# Nanobody substitutions at the surface of sigma-24

The target was RNA polymerase subunit sigma-24 from a Flavobacteriales bacterium.

Target sequence: MTPGERKKRDLILINRALETGDPAAYSELMRHYRDRLYFSIYEKVGDQEIAKDLTIESLGKAFKKLHLYKPDFAFSTWLFTVAKNHSIDYLRKNKLPTYSIDKLMIDDEGKQTNFDLKSDDPNPEQILMKKQRIKILRSIVNQLKPKYRDLVKLRYFKEFSYEEIAEELQLPLGTVKAQLYRSREQLFKIMSGSKGNF

Starting nanobody, numbered sequentially along the chain: QVQLQESGGGLVQAGGSLRLSCAASGITVSDNPIAWYRQTPGKQRERIAIIIDEDTATYVDSVKGRFTISRDDAKNTMYLQMNSLIPEDTAVYYCNLIKPRWGSFDHFWGRGTQVTVSS

Modelled complex:
């Protein structure tokens, strides 16, 4: 698939997602990019579980702000920039070493693009898109096994730490980690709409 | 069956240039991360260049500014343009294609091509 064919495909999906809130359009975008995005994040953080968590968060951030994407550049470039910035923020907030934080800032020969990842006051269109995204996310969560729904809501909607989830649900921390791992795998299957054929 | 075939290696004088090619079959270079590695005797393979997304290449410091990784989607081929070669660049060069999977990464390798830089 050429870059031009990819751009046209993605624009069709993005327009469906923004105009109708179609969950299938979001799932198709995730299916095309999930594994490459995960690999890109893993290259920065060096930990599989952190990379899986950041992949979910980055996709969520990108879809929350999908209306800010401008078609004058490839959607993949925008998506990977969202993920790069989120990964850097995570590593800095947690005071963790990065495999390429200095290279990310220097070796990215394209200037670090100032995508508006910080929210300004939302206009009426942005408020409507936010409500549509919330409905889509709730529909996806309801497809999870019931035991995983509370974990995912606490982790990704209420932004609880693993320790806070363990206290809230009265579970051992190791159990929370194991169940979030399983719920992430199930969530990715639901969000992609397919298993991916390799 | 995935197959990668390198070409373009050989002997070159210091300060010279060389372009390596790697033709892929059974997998697309446009849909997957691509990289070049090199190996000197007695050492592990070193990744020297990688493209993960469509627009961004990353290099190790020792080749930055001298080497350029690229691809031609129509020919399903990746390239390494090597300029300002020095004797320390002498190695077997391998093309690498990565098929990312959730939880693991499948690496496909070429057989390698020798590059020798004479002083």
């Amino acid at each position: 698939m050429t870059p031009g064919e990819r751009k046209k495909r993605d624009l069709i999906l993005i327009n469906r997602a923004l105009e109708t809130g179609d969950p299938a359009a979001y799932s198709e975008l995730m299916r095309h990019y999930r594994d490459r995005l995960y690999f890109s994040i893993y290259e920065k953080v060096g930990d599989q579980e952190i990379a899986k968590d950041l992949t979910i968060e980055s996709l969520g951030k990108a879809f929350k702000k999908l209306h800010l994407y401008k078609p004058d550049f490839a959607f993949s470039t925008w998506l990977f920039t969202v993920a790069k910035n989120h990964s850097i923020d995570y590593l800095r907030k947690n005071k963790l070493p990065t495999y390429s934080i200095d290279k990310l800032m220097i070796d990215d020969e394209g200037k670090q693009t100032n995508f508006d990842l910080k929210s300004d006051d939302p206009n009426p269109e942005q408020i409507l898109m936010k409500k549509q995204r919330i409905k889509i996310l709730r529909s996806i969560v309801n497809q999870l096994k019931p035991k995983y729904r509370d974990l995912v809501k606490l982790r990704y909607f209420k932004e609880f730490s693993y320790e806070e989830i363990a206290e809230e649900l009265q579970l051992p921390l190791g159990t929370v980690k194991a169940q979030l791992y399983r719920s992430r795998e199930q969530l990715f299957k639901i969000m992609s709409g397919s298993k991916g054929n390799f | 069956q995935v197959q990668l075939q390198e070409s373009g290696g050989g002997l070159v004088q210091a300060g010279g240039s060389l372009r390596l090619s790697c033709a892929a079959s059974g997998i697309t270079v446009s849909d997957n991360p691509i990289a070049w590695y090199r190996q000197t005797p007695g050492k592990q393979r070193e990744r020297i260049a990688i493209i993960i997304d469509e627009d961004t290449a990353t290099y190790v410091d020792s080749v930055k500014g001298r080497f350029t990784i690229s691809r031609d989607d129509a020919k399903n081929t990746m390239y390494l343009q090597m300029n300002s070669l020095i004797p320390e660049d002498t190695a077997v060069y391998y093309c690498n294609l990565i098929k990312p999977r959730w939880g693991s990464f499948d690496h496909f390798w070429g057989r390698g091509t020798q590059v020798t830089v004479s002083s």

All structures and binding outcomes here were predictions, with no affinity measurements behind them.

## CDR2 and CDR3 around target Phe39

The first step made p.Ile52Gln in the binder's CDR2, where isoleucine had rested against target Phe39, Ser40 and Glu43. Predicted affinity held steady, and the starting design remained the parent, the best design so far. Glutamine still reached Phe39 and Glu43, perhaps enough to compensate for losing Ser40 and a contact between binder Phe105 and target Tyr38.

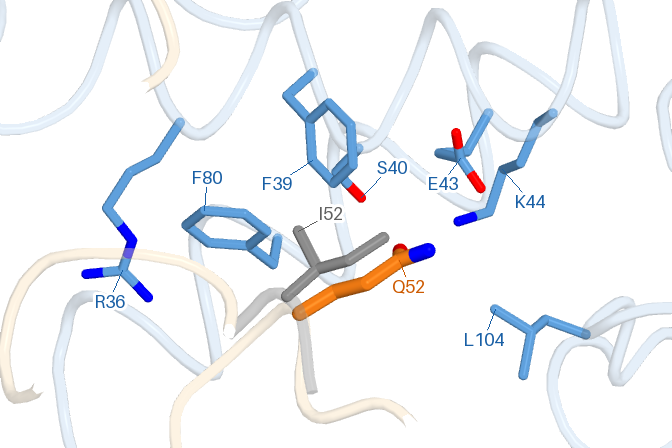
The substitution p.Ile52Gln, with the old side chain gray, the new one orange, and target residues including Phe39, Ser40 and Glu43 blue. Throughout, dashed lines are the polar contacts of just the one model drawn; only those that persist from model to model count as bonds in the text.

The next step paired p.Thr58Ile in CDR2 with p.Arg101Val in CDR3. Thr58 had no stable target partner, and Arg101 only grazed target Asp35, Tyr38 and Phe198. The variant was expected to be a far weaker binder and was dropped. It could not be placed reliably on the target, a loss those sparse contacts did not explain.

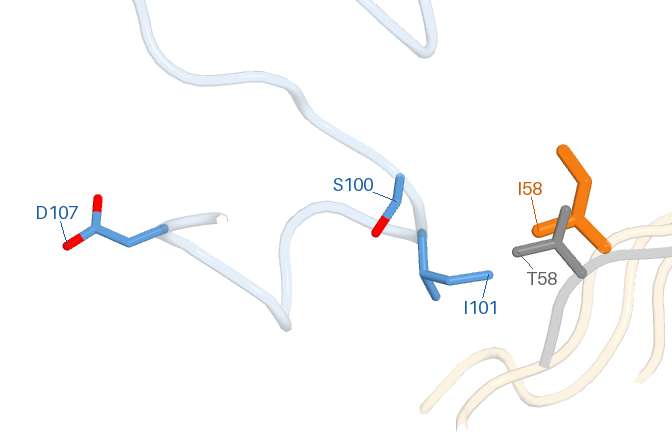
Binder p.Thr58Ile with target Ser100, Ile101 and Asp107.

In CDR3, p.Ile98Thr and p.Phe105Val changed two residues lying against target Phe39; Phe105 also met target Tyr38 and Tyr42. Predicted affinity fell, so the parent stayed. Both new residues kept Phe39, but valine reached neither tyrosine. Thinner hydrophobic cover may have outweighed new contacts from binder Trp102 to target Ile56 and from the binder's Gly103 backbone to target Gln48. Binder Arg71 also approached the like-charged target Arg6.

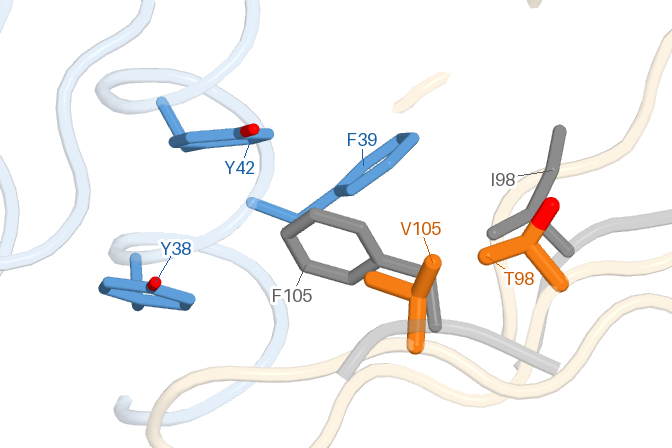
Binder p.Ile98Thr and p.Phe105Val with target Tyr38, Phe39 and Tyr42.

Then came p.Pro100Lys with p.Arg101Asn. The proline had nestled against target Asp35, Arg36 and Phe39, while the arginine was only loosely engaged. The pair was predicted to diminish binding sharply and was discarded. No dependable pose emerged. Losing proline's rigidity, or putting a positive charge near Arg36, could have been responsible, although neither substitution was tested alone.

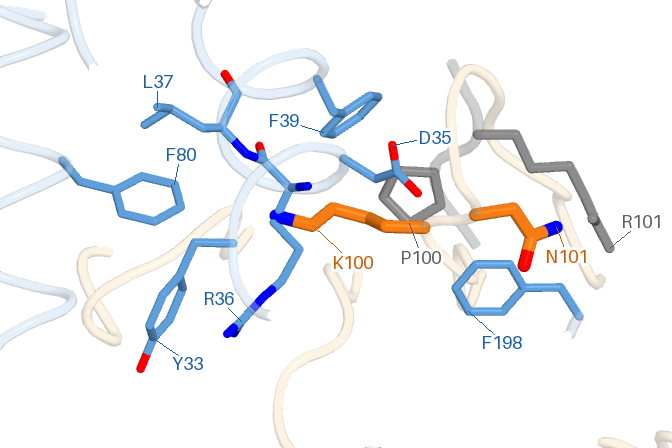
Binder p.Pro100Lys and p.Arg101Asn, laid onto the parent's pose, with target Asp35, Arg36 and Phe39.

Another step combined p.Arg101Ser, at that loosely engaged position, with p.Phe105Lys, which removed the ring facing the target's aromatic cluster. Predicted affinity was about the same, and the parent was retained. Serine brushed target Asp35 and Tyr38, and lysine lay against Phe39, probably through its hydrocarbon stem. Neither original side chain therefore seemed essential.

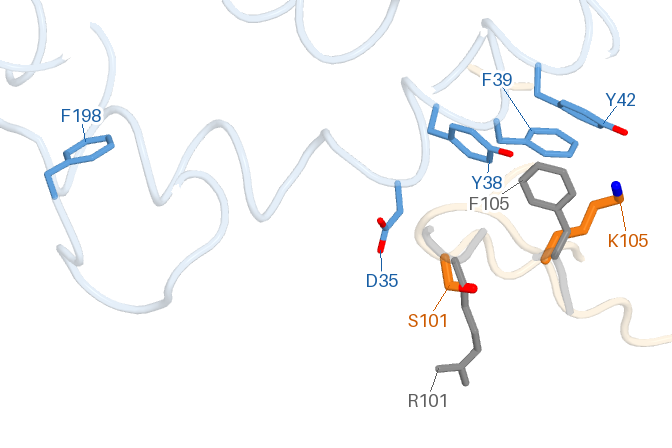
Binder p.Arg101Ser and p.Phe105Lys with target Asp35, Tyr38, Phe39 and Tyr42.

## CDR1 and CDR2 along the target's Arg36 helix

In CDR1, p.Pro33Val replaced a proline that touched target Phe39. This was predicted to boost binding, and the variant became the parent. Valine contacted both Arg36 and Phe39, and the pose shifted. The binder's Ile52 backbone gained a hydrogen bond to target Arg36, its Asp73 a salt bridge to target Arg6, and its Trp102 a contact with target Ile56, while its Phe105 left target Tyr38. Releasing proline's backbone constraint may have let the nanobody settle more closely.

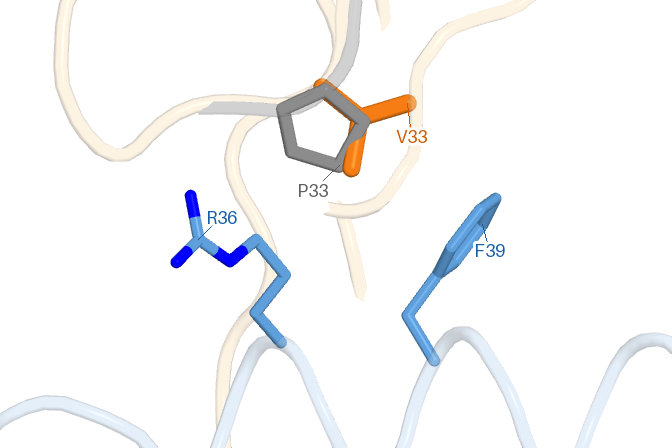
Binder p.Pro33Val with target Arg36 and Phe39, the old binder laid onto the new pose.

On this parent, p.Ile52Asp altered a residue that met target Phe39 and Ser40 and hydrogen-bonded through its backbone to Arg36. Predicted affinity fell steeply, and isoleucine stayed. The variant had no trustworthy pose. Because glutamine had been tolerated earlier, the likely problem was a short, charged side chain, costly to strip of water beside Phe39 and repelled by target Glu43.

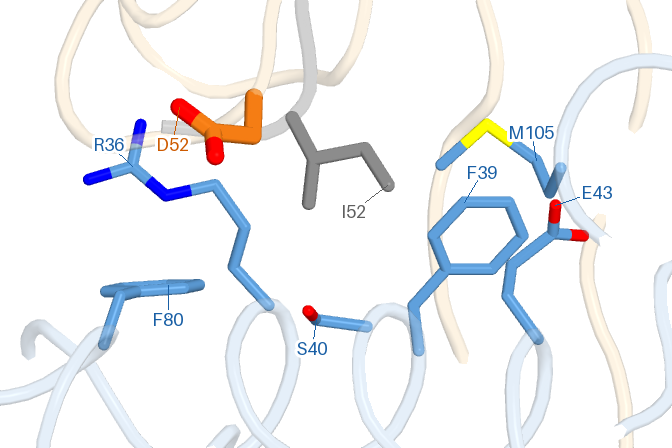
Binder p.Ile52Asp, laid onto the parent's pose, with target Arg36, Phe39, Ser40 and Glu43.

The following step joined p.Ile52Asp to p.Ser104Asn, at a CDR3 serine that skimmed target Tyr38. This variant too was expected to be a much weaker binder and was set aside. Its placement was again uncertain, and the aspartate alone could have accounted for the loss.

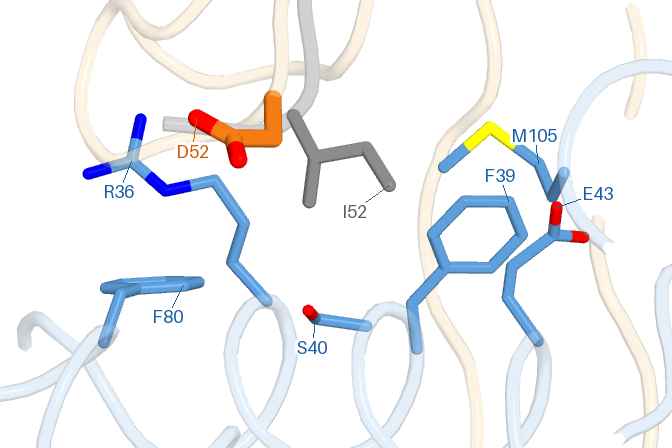
Binder p.Ile52Asp from the paired variant, laid onto the parent's pose, with target Phe39, Ser40 and Glu43.

Within CDR2, p.Ile50Glu accompanied p.Asp55Tyr. Ile50 had lightly touched target Phe39, and Asp55 had hydrogen-bonded to target Thr77. The pair was predicted to diminish binding and was not kept. Glutamate met target Met105 but sat near the negative Glu43, while tyrosine lay against target Pro3 and Ala74 and hydrogen-bonded to the Pro3 backbone. Binder Thr56 and Thr58 also gained contacts. Charge repulsion may have cost more than the added packing returned.

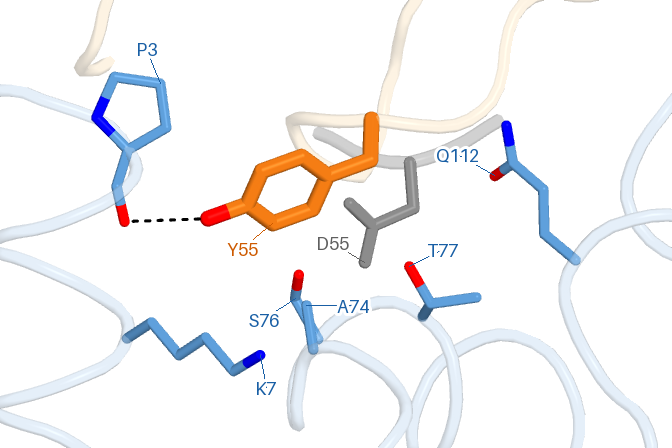
Binder p.Asp55Tyr with target Pro3, Ala74 and Thr77, the old binder laid onto the new pose.

Next, p.Thr56Ser removed a methyl group from a CDR2 residue with no lasting target contact. Predicted affinity hardly moved, and the parent stood. Serine found no partner either, which probably explained the indifference.

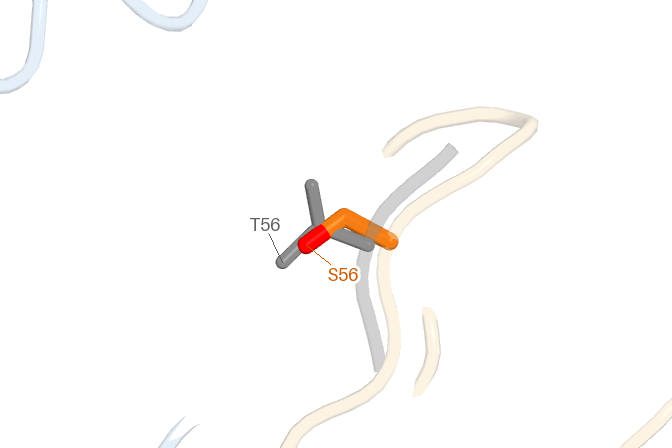
Binder p.Thr56Ser, the old binder laid onto the new pose.

## The CDR3 flank near target Tyr38

The substitution p.Ser104Arg put a long, positive side chain where serine had grazed target Tyr38. The variant was expected to bind about as well and was not adopted. Arginine made no persistent contact, presumably facing solvent. Small exchanges elsewhere may have cancelled: binder Phe105 regained Tyr38, for example, while binder Trp102 lost a backbone hydrogen bond to target Asp35.

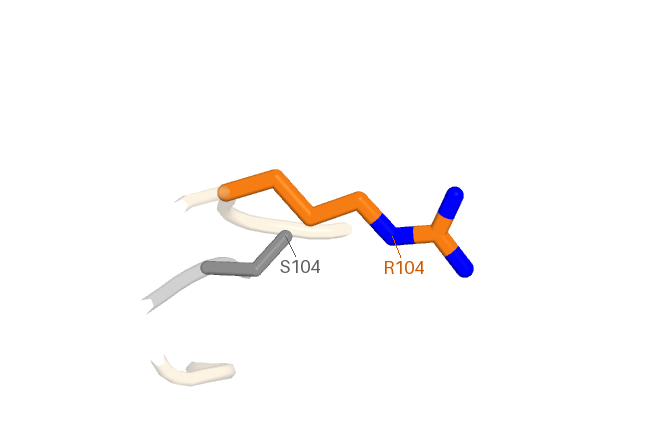
Binder p.Ser104Arg, the old binder laid onto the new pose.

With p.Phe105Trp, a larger ring replaced the one resting on target Phe39 and Tyr42. Predicted affinity was essentially unchanged, and the parent stayed. The pose shifted and tryptophan added target Tyr38, suggesting that extra aromatic surface here was worth little.

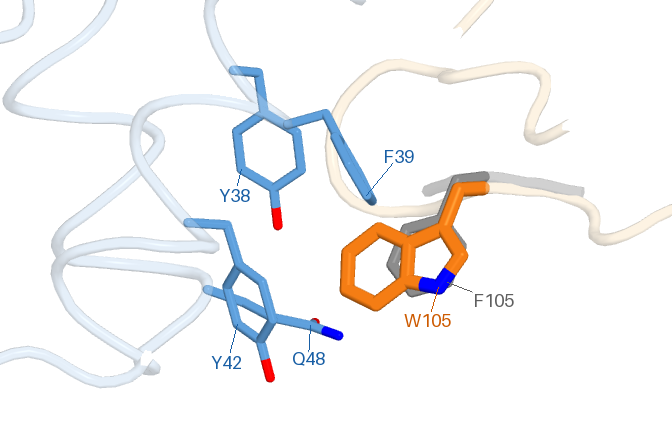
Binder p.Phe105Trp with target Tyr38, Phe39 and Tyr42, the old binder laid onto the new pose.

The pair p.Arg101Leu and p.Ser104Phe changed two polar residues that brushed target Tyr38, with the arginine also brushing Asp35. Predicted affinity dropped greatly, and both were rejected. No reliable complex was obtained. Hydrophobic groups at these probably exposed positions may have disturbed the loop, though their separate effects remained unknown.

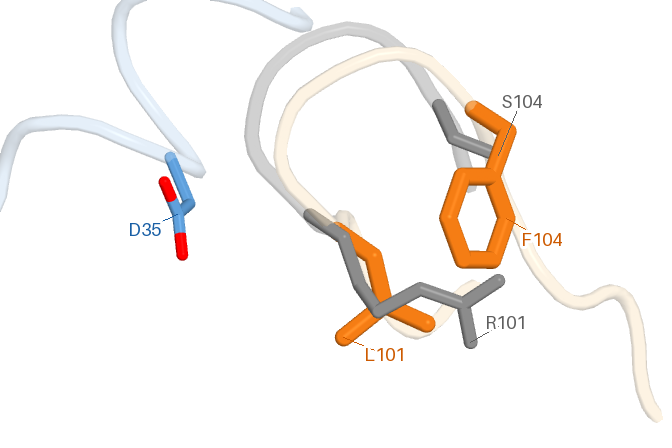
Binder p.Arg101Leu and p.Ser104Phe, laid onto the parent's pose, with target Asp35.

## The rim of the interface

One step combined p.Asp53Glu in CDR2 with p.His107Glu in CDR3. Asp53 had leaned on target Phe80, whereas His107 had no regular partner. The variant was expected to be a stronger binder and became the parent. Glu53 kept Phe80, and Glu107 remained unengaged. The binder's Gly103 backbone gained a hydrogen bond to target Tyr38, while its Val33 lost target Arg36 and its Asp55 lost target Thr77. These contacts did not clearly explain the gain, and neither substitution could be credited alone.

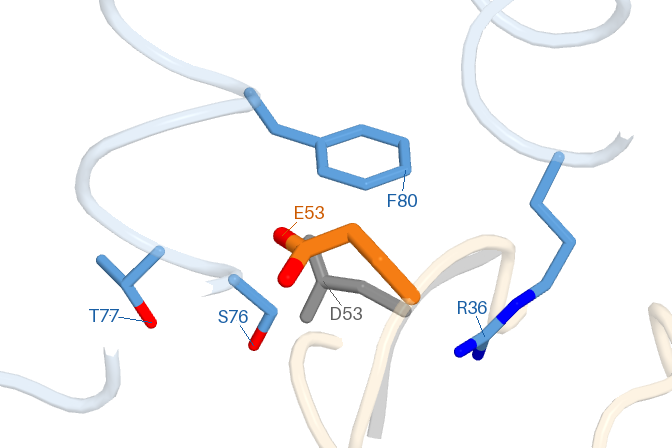
Binder p.Asp53Glu with target Arg36, Thr77 and Phe80, the old binder laid onto the new pose.

Then p.Ser30Asp in CDR1 came with p.Phe105Lys. In this parent Ser30 had no firm contact, and Phe105 lay against target Phe39 and Tyr42. Predicted affinity rose, and both were carried forward. Aspartate formed a salt bridge with target Arg6 and a hydrogen bond to the backbone of target Met1. Lysine only skimmed Phe39, and the bond from binder Gly103 to target Tyr38 disappeared. The new charge pair was a plausible cause, but no variant isolated it.

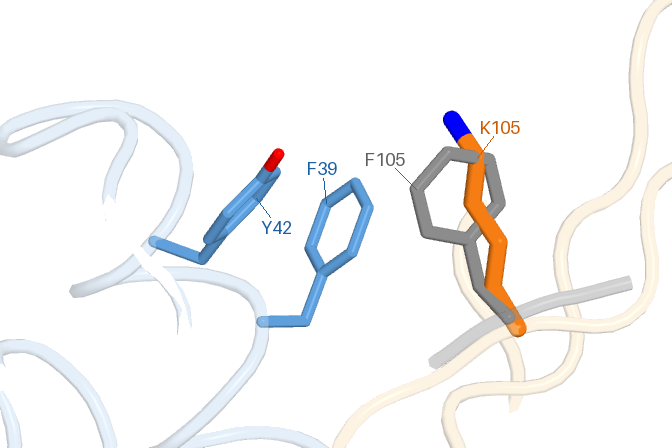
Binder p.Phe105Lys with target Phe39 and Tyr42.

In CDR3, p.Gly103Ser added a side chain where glycine had made glancing contact with target Tyr38, Gln48 and Lys52. It was predicted to diminish binding severely, so glycine stayed. Serine hydrogen-bonded to target Lys52, which did not explain the loss. The turn beside binder Trp102 may have needed glycine's small size or unusual backbone angles.

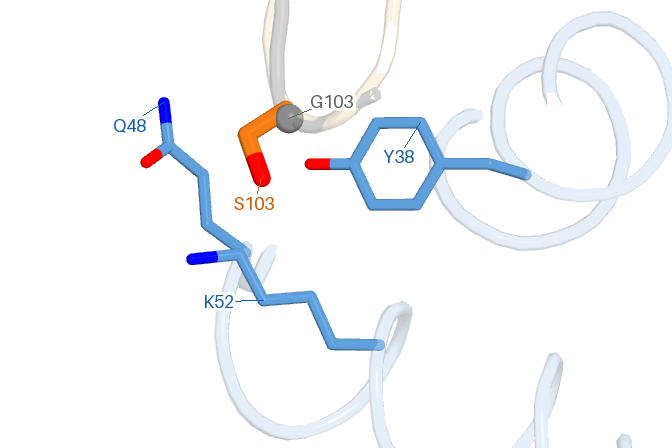
Binder p.Gly103Ser with target Tyr38, Gln48 and Lys52.

## The whole binding surface

The best design carried p.Ser30Asp, p.Pro33Val, p.Asp53Glu, p.Phe105Lys and p.His107Glu. It was expected to be a far stronger binder than the start, and its interface was modelled with confidence.

Final sequence: QVQLQESGGGLVQAGGSLRLSCAASGITVDDNVIAWYRQTPGKQRERIAIIIEEDTATYVDSVKGRFTISRDDAKNTMYLQMNSLIPEDTAVYYCNLIKPRWGSKDEFWGRGTQVTVSS

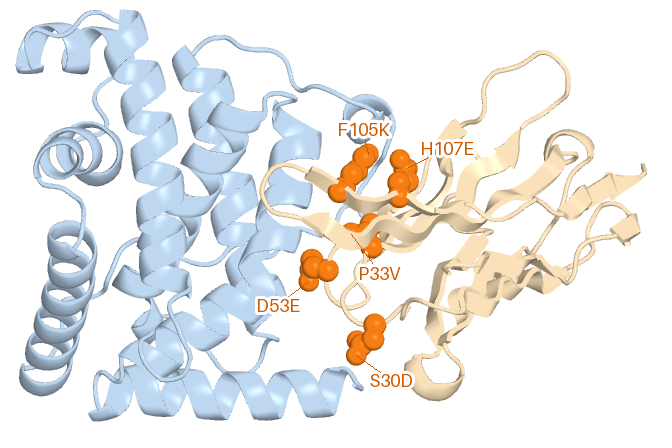
The final complex, with the target pale blue, the binder pale orange and side chains differing from the start as orange spheres.

The predictions favored uncharged packing around target Phe39, supplied by binder Val33, Ile52, Ile98 and Pro100. The large ring of binder Trp102, never varied, lay against target Arg34, Tyr38, Lys52, Thr55 and Phe188 and hydrogen-bonded to Glu185.

Around this core, the favored design matched charges: binder Asp30, Asp31 and Glu54 paired with target Arg6, and binder Arg47 with target Glu43. Binder Glu53 rested on target Phe80, while binder position 105 accepted either an aromatic ring or lysine.

The predictions argued against aspartate at binder position 52 and serine in place of Gly103. On the less certain evidence of paired substitutions, they also disfavored an acid at binder position 50, replacing Ile98 or Pro100, and hydrophobic side chains at 101 and 104.